# Mutating an antibody against a Parvularcula gene transfer agent-like protein

The target, a gene transfer agent-like protein from Parvularcula: MTLPAAWSLQVGLRAHLSADLDLATLLGTPSRLYDRVPDDAVFPLLTLGESRISPLDGDVKGMVHDVRINAFSRWGGRKEVRLLTDHLHTALHDRTFPIEGYRVVSSRFVFADLFRRPDGDTYQAVSRYRIVTSVA

The starting antibody Fv, numbered sequentially along each chain: VH: QVQLVQSGAEVKKPGASVKVSCKASGYTFTDYAMNWVRQAPGQGLEWMGNILRLLGITNYNEKFKNRVTMTRDTSTSTVYMELSSLRSEDTAVYYCARHEYLSLSYWGQGTLVTVSS VL: DIVMTQSPDSLAVSLGERATINCKSSQSLVDPKHGYLYLTWYQQKPGQPPKLLIYWGTFRFSGVPDRFSGSGSGTDFTLTISSLQAEDVAVYYCQNQQLFQATFGGGTKVEIK

The predicted pose of the binder on its target:
């Protein structure tokens, strides 16, 4: 069973990130923001990874979303993937954005891991955000 | 409250330059891109360009690319727009506006620039 | 480049009646991944800067009265004022923001009949 707040957040988060002009300098138009890395991917790109959703401590109307966002780059070093991580941070940390039927109460950066992938050519950052929603 | 306060009206001769300032308050300056839009008397709105939030990358409307420069001072939360080689058709009200939601959420009060001989 | 065409150029509506303003884009403004519309509406009263009304096609900005609503699909968009008030006399602009370019419609002047 998919919770309505989880879907609304996914759609709104995608719209919010796709509308960010600073991210667009790297992700292009239309934005290279996907659910998974496409077969003939152009880099750099972002993916919206798996999310974990739980009730806000005793509030059945409030939800906590643990959101994973991946950045992938083939720039030849860590600079571009770090820059993507920095742009994500300024777009999401302590920011709210509109979603259908619900309200983003808070959005907090948790951590990011930056590493070189086994193929030797791709750098990845995995960023984690804790987003709290309530009924609108 | 979000507030954008622009510098005062200017009267210029053809061939001169003008530099308009826009001071932001009530929000974290580097969290939002800033745009410049102008409106000639009795006319519609014309986008001139923007300066982006984190790295200050500028993007200019091709029409103005060779005559416009947008800069900012993050320590004073101020954006500047300079237009050179002024002509009579550059007479307009110039607005700064904060980017949000692929829209312009808050606007300055406008700066009238009059170019006359 | 995207061209934004508004109609009508002017509109006279009786107090309390519905006003309908149209905007057409030369290209689809729908993002296929999230379905939101990259279409914005502004209100501008004489001697004032524009004021944001509707963003992403249908979302009212903070402080905008419920009588204002946006709708549309693909290339055809509508701003509706459900019950015109005296303070709604203004010029209304639609707008699309591409990544590095913004385009405004020509404006629609709304007056009381």

Every structure and outcome here is computed; none is measured.

## 1. VL L99P

Does VL L99P undermine the starting template's hold on the target?

Result: No, it is predicted to keep pace. Proline in CDR-L3 retains leucine's contacts with target Ala24 and Thr29 but loses Leu21, apparently at little cost. The template stays.

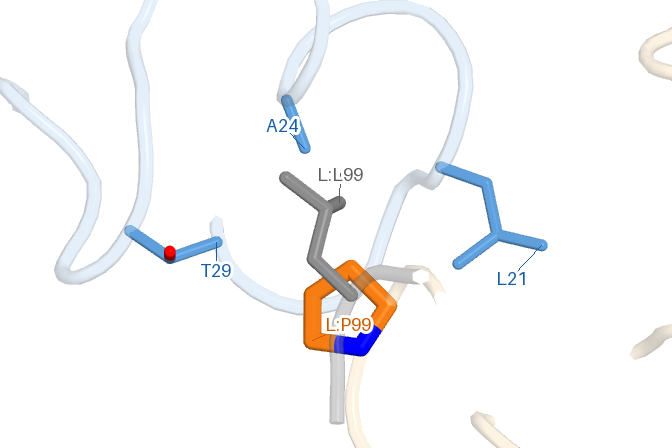
VL L99P, old side chain gray and new orange, with target Leu21, Ala24 and Thr29 in blue. The close-ups each come from a single predicted structure, whose polar contacts are dashed; some don't hold up in repeat predictions, and the text doesn't count them.

## 2. VL Y36I

Does VL Y36I outperform the template?

Result: No, predicted performance is on par. The CDR-L1 tyrosine rests against target Val11 and Ala15, while the smaller isoleucine holds only Ala15. Tyrosine stays.

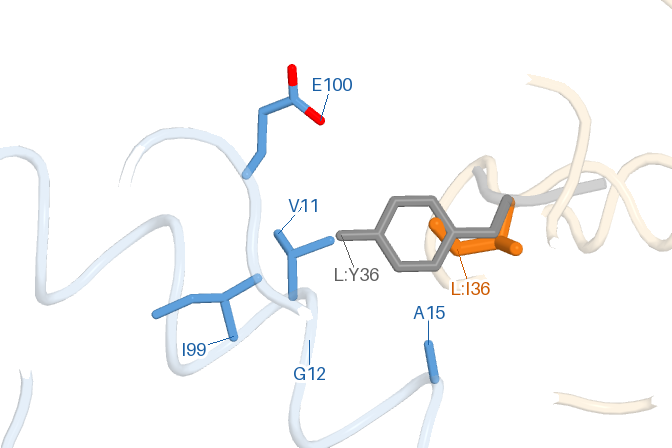
VL Y36I beside target Val11 and Ala15.

## 3. VH N50F and R53H

How do VH N50F and R53H, both in CDR-H2, alter the interaction?

Result: Predicted binding is about the same. Histidine gives up arginine's salt bridges to target Asp20 and Asp22 and its hydrogen bonds to His87 and Thr90. Phenylalanine settles against target Leu21, which asparagine only grazed, perhaps offsetting the loss. Neither mutation is kept.

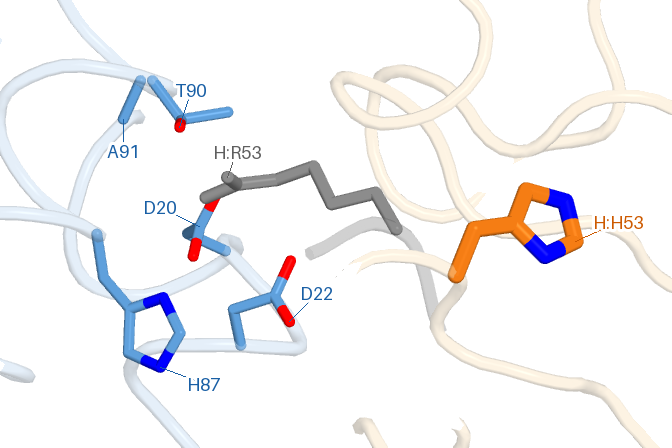
VH R53H with target Asp20, Asp22, His87 and Thr90.

## 4. VL H34T and L99P

Do VL H34T and L99P undermine what the template does well?

Result: No, they are predicted to build on it, and this design becomes the template. Threonine in CDR-L1 touches target Arg14 and Ala15, as histidine did, and neighboring VL Lys33 now leans against Arg14. Proline again loses target Leu21. Since L99P alone is neutral, the gain probably comes from H34T or the combination.

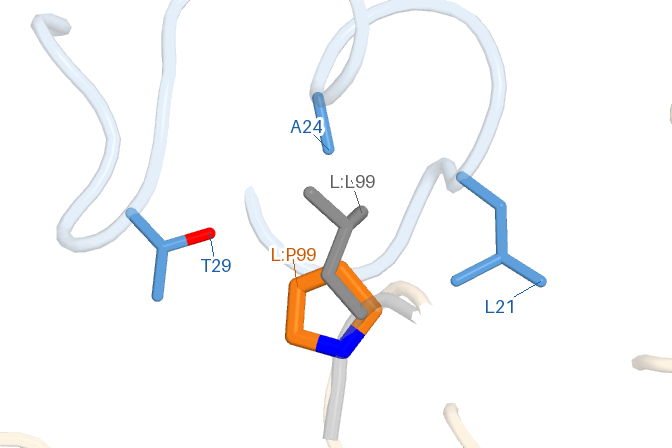
VL L99P near target Leu21, Ala24 and Thr29.

## 5. VH L54Q and VL K33I

Is a design with VH L54Q and VL K33I ahead of the template?

Result: No, they are modelled as level. Glutamine in CDR-H2 trades leucine's contact with target Asp86 for hydrogen bonds to His87 and Thr90. Isoleucine removes a positive charge beside target Arg14, but also a hydrogen bond to the target's Leu33 backbone. These changes may cancel, and the template stands.

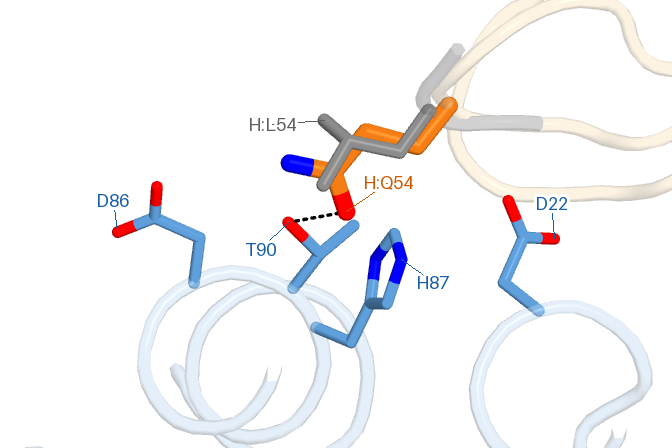
VH L54Q among target Asp86, His87 and Thr90.

## 6. VH D31G

What does VH D31G do to the interaction?

Result: It leaves predicted binding essentially unaltered. This CDR-H1 position hydrogen-bonds to target Arg95 through its backbone, which glycine can also do. Aspartate's additional packing there seems dispensable, though the mutation is not kept.

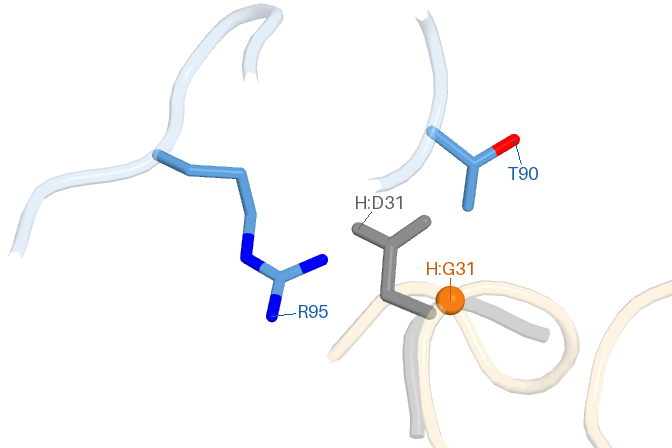
VH D31G beside target Thr90 and Arg95.

## 7. VH Y101N

Does VH Y101N weaken the template?

Result: No, it is expected to keep pace. In CDR-H3, tyrosine's packing against target Pro98 gives way to a hydrogen bond with His16, seemingly an even exchange. The template is unchanged.

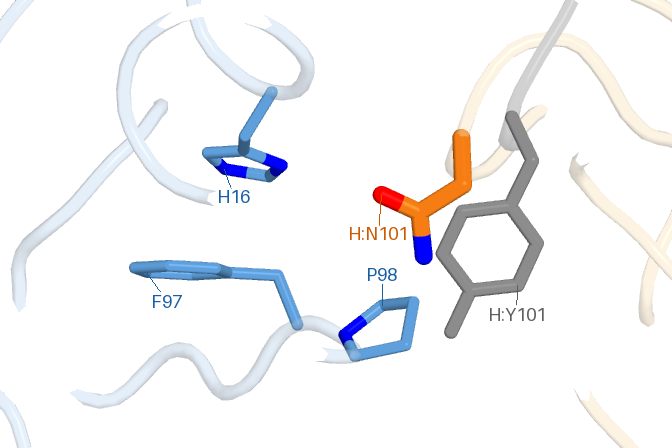
VH Y101N with target His16 and Pro98.

## 8. VH I57K

Does VH I57K bind better than the template?

Result: No, computed performance is on par. Either side chain at this CDR-H2 position merely brushes target Thr25, so the added charge probably has little to act on. Isoleucine stays.

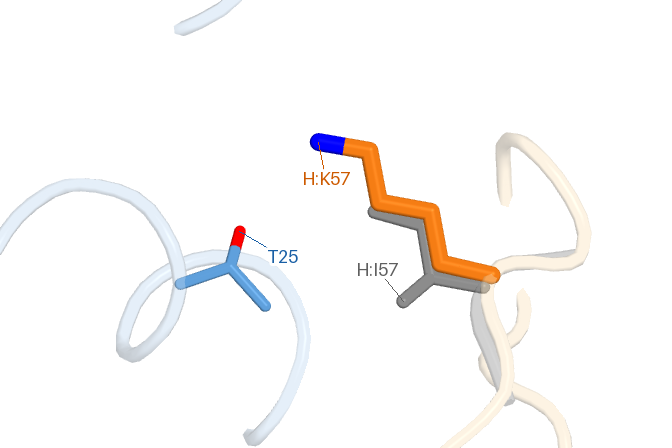
VH I57K near target Thr25.

## 9. VL T34Y and Y38S

How do VL T34Y and Y38S, both in CDR-L1, affect binding?

Result: Predicted binding is diminished, and both are dropped. The bulkier VL Tyr34 reaches target Trp7 and Val11 but leaves Ala15, while VL Lys33 and Tyr36 lose packing against target Arg14 and Val11, respectively. VL Ser38 loses a faint contact with target Ser18. Either mutation could be unsettling the loop.

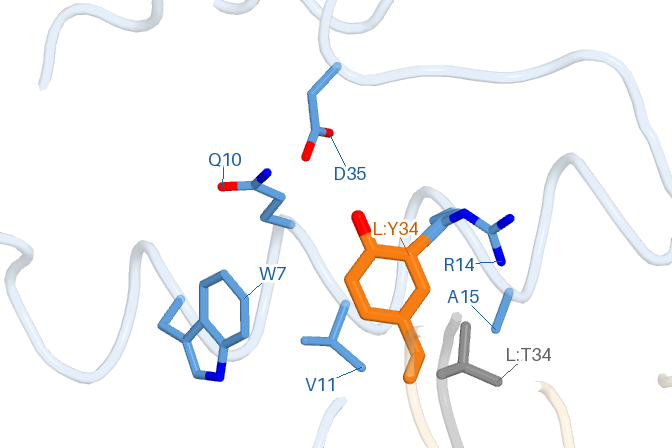
VL T34Y among target Trp7, Val11, Arg14 and Ala15.

## 10. VH Y101D

Does VH Y101D undermine the template's binding?

Result: No, it is predicted to improve it, giving a new template. Aspartate leaves target Pro98 and hydrogen-bonds to His16. VL Tyr36 gains contact with target Gly12 and a hydrogen bond to the Pro98 backbone, and VL Trp56 reaches target Ala19, although CDR-L3 loses some packing. Asparagine also bonds to His16 without a gain, so the negative charge or these VL adjustments may make the difference.

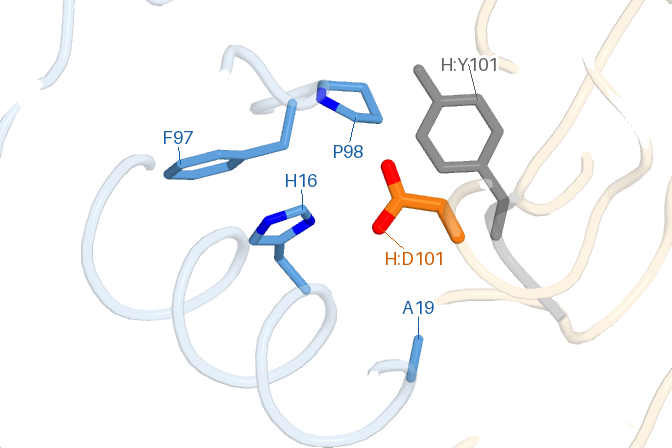
VH Y101D with target His16, Ala19 and Pro98.

## 11. VH D101A and VL F100T

Does pairing VH D101A with VL F100T beat the template?

Result: No, it is predicted to underperform. Alanine cannot keep the hydrogen bond to target His16, and threonine in CDR-L3 loses phenylalanine's contact with target Ala24. The bond from VL Tyr36 to target Pro98 also disappears. Either mutation could be responsible, and neither is kept.

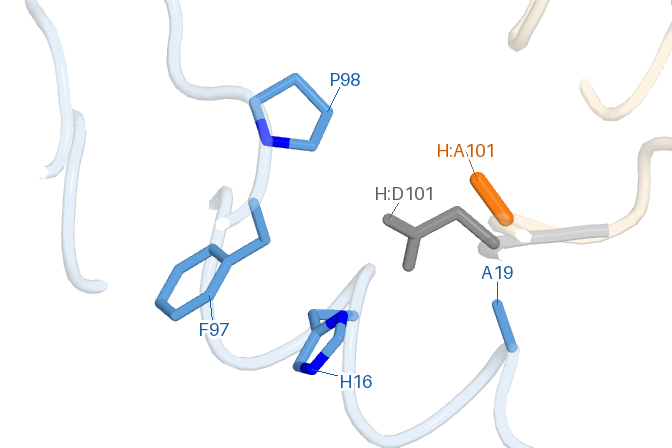
VH D101A beside target His16 and Ala19.

## 12. VL Y36I and F100V

How do VL Y36I and F100V change the interaction?

Result: Predicted binding is greatly diminished, so the template stays. Isoleucine retains target Val11 and Ala15 but loses Gly12 and, lacking a hydroxyl, the bond to Pro98. Valine loses target Ala24. Y36I is neutral in design 2, whose template lacks that bond, so tyrosine may matter more now, though F100V could share the blame.

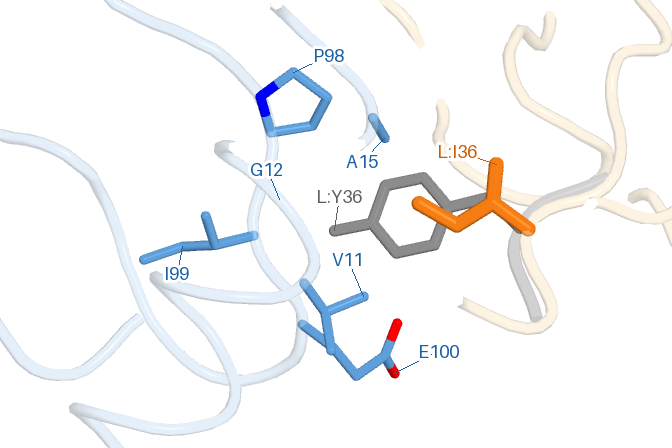
VL Y36I with target Val11, Gly12, Ala15 and Pro98.

## 13. VH R53G and D101S

Do VH R53G and D101S undermine the template?

Result: Yes, they are predicted to weaken binding and are discarded. Glycine forfeits the salt bridges to target Asp20 and Asp22 and the hydrogen bond to Thr90. Serine only skims target His16, where aspartate forms a hydrogen bond. Both polar losses plausibly contribute.

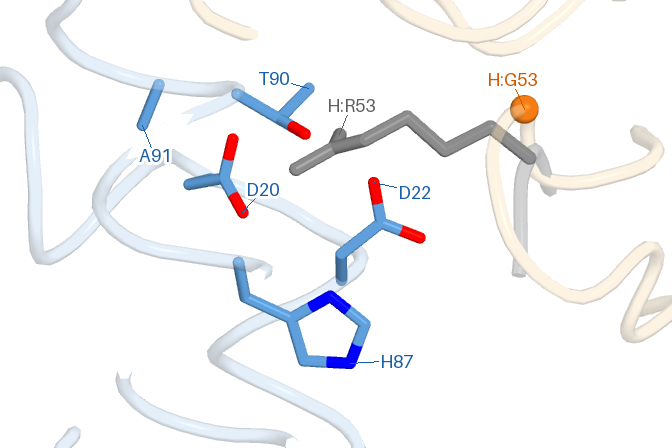
VH R53G near target Asp20, Asp22 and Thr90.

## 14. VH Y32R and R53K

Does a design with VH Y32R and R53K outperform the template?

Result: No, modelled performance is on par, and the template stands. Arginine in CDR-H1 still touches target Arg95 but replaces tyrosine's hydrogen bond with a like charge. Lysine keeps the salt bridge to target Asp20 and loses the one to Asp22. New contacts from VH Leu55 to target Asp22 and Thr25 may compensate.

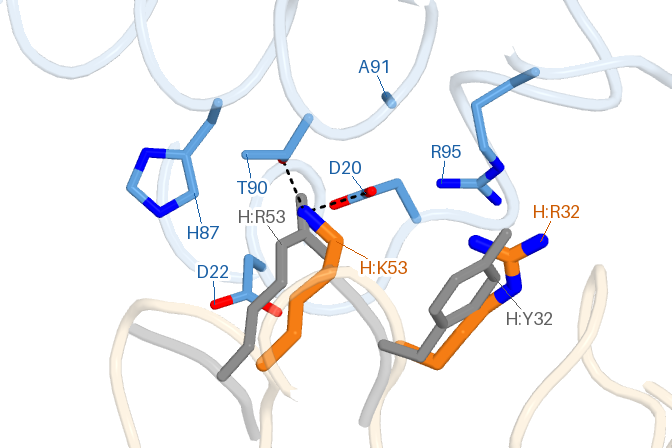
VH Y32R and R53K with target Asp20, Asp22 and Arg95.

## What this target wants

The best is design 10, which carries VL H34T, VL L99P and VH Y101D and is predicted to bind far better than the start: VH: QVQLVQSGAEVKKPGASVKVSCKASGYTFTDYAMNWVRQAPGQGLEWMGNILRLLGITNYNEKFKNRVTMTRDTSTSTVYMELSSLRSEDTAVYYCARHEDLSLSYWGQGTLVTVSS VL: DIVMTQSPDSLAVSLGERATINCKSSQSLVDPKTGYLYLTWYQQKPGQPPKLLIYWGTFRFSGVPDRFSGSGSGTDFTLTISSLQAEDVAVYYCQNQQPFQATFGGGTKVEIK

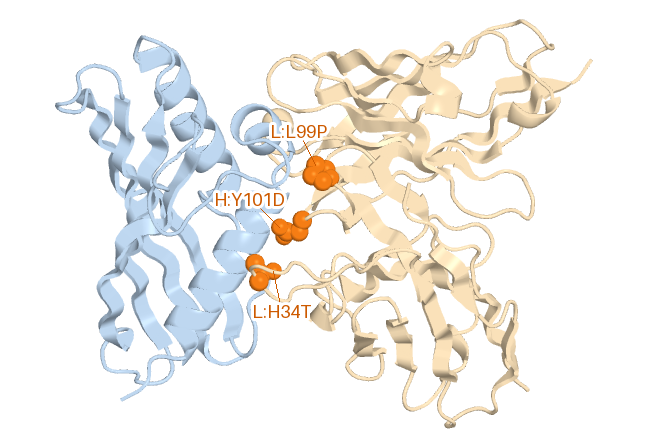
The final complex, target pale blue and antibody pale orange, with mutated side chains as orange spheres.

The predictions favor aspartate at VH 101, facing target His16, over tyrosine or asparagine. They also favor a compact threonine at VL 34 against target Val11, Arg14 and Ala15, together with VL Pro99.

Aromatic side chains carry much of the remaining interface: VL Tyr36 and Trp56 span target Ala15 and Pro98, VL Tyr55 and Phe59 also meet Pro98, and VL Phe100 covers target Ala24. A positive side chain at VH 53 suits target Asp20 and Asp22, although histidine is tolerated alongside VH N50F.

The predictions argue against VL T34Y with Y38S, against shrinking VH Asp101 together with VH Arg53 or VL Phe100, and above all against replacing both VL Tyr36 and Phe100 with smaller aliphatic residues.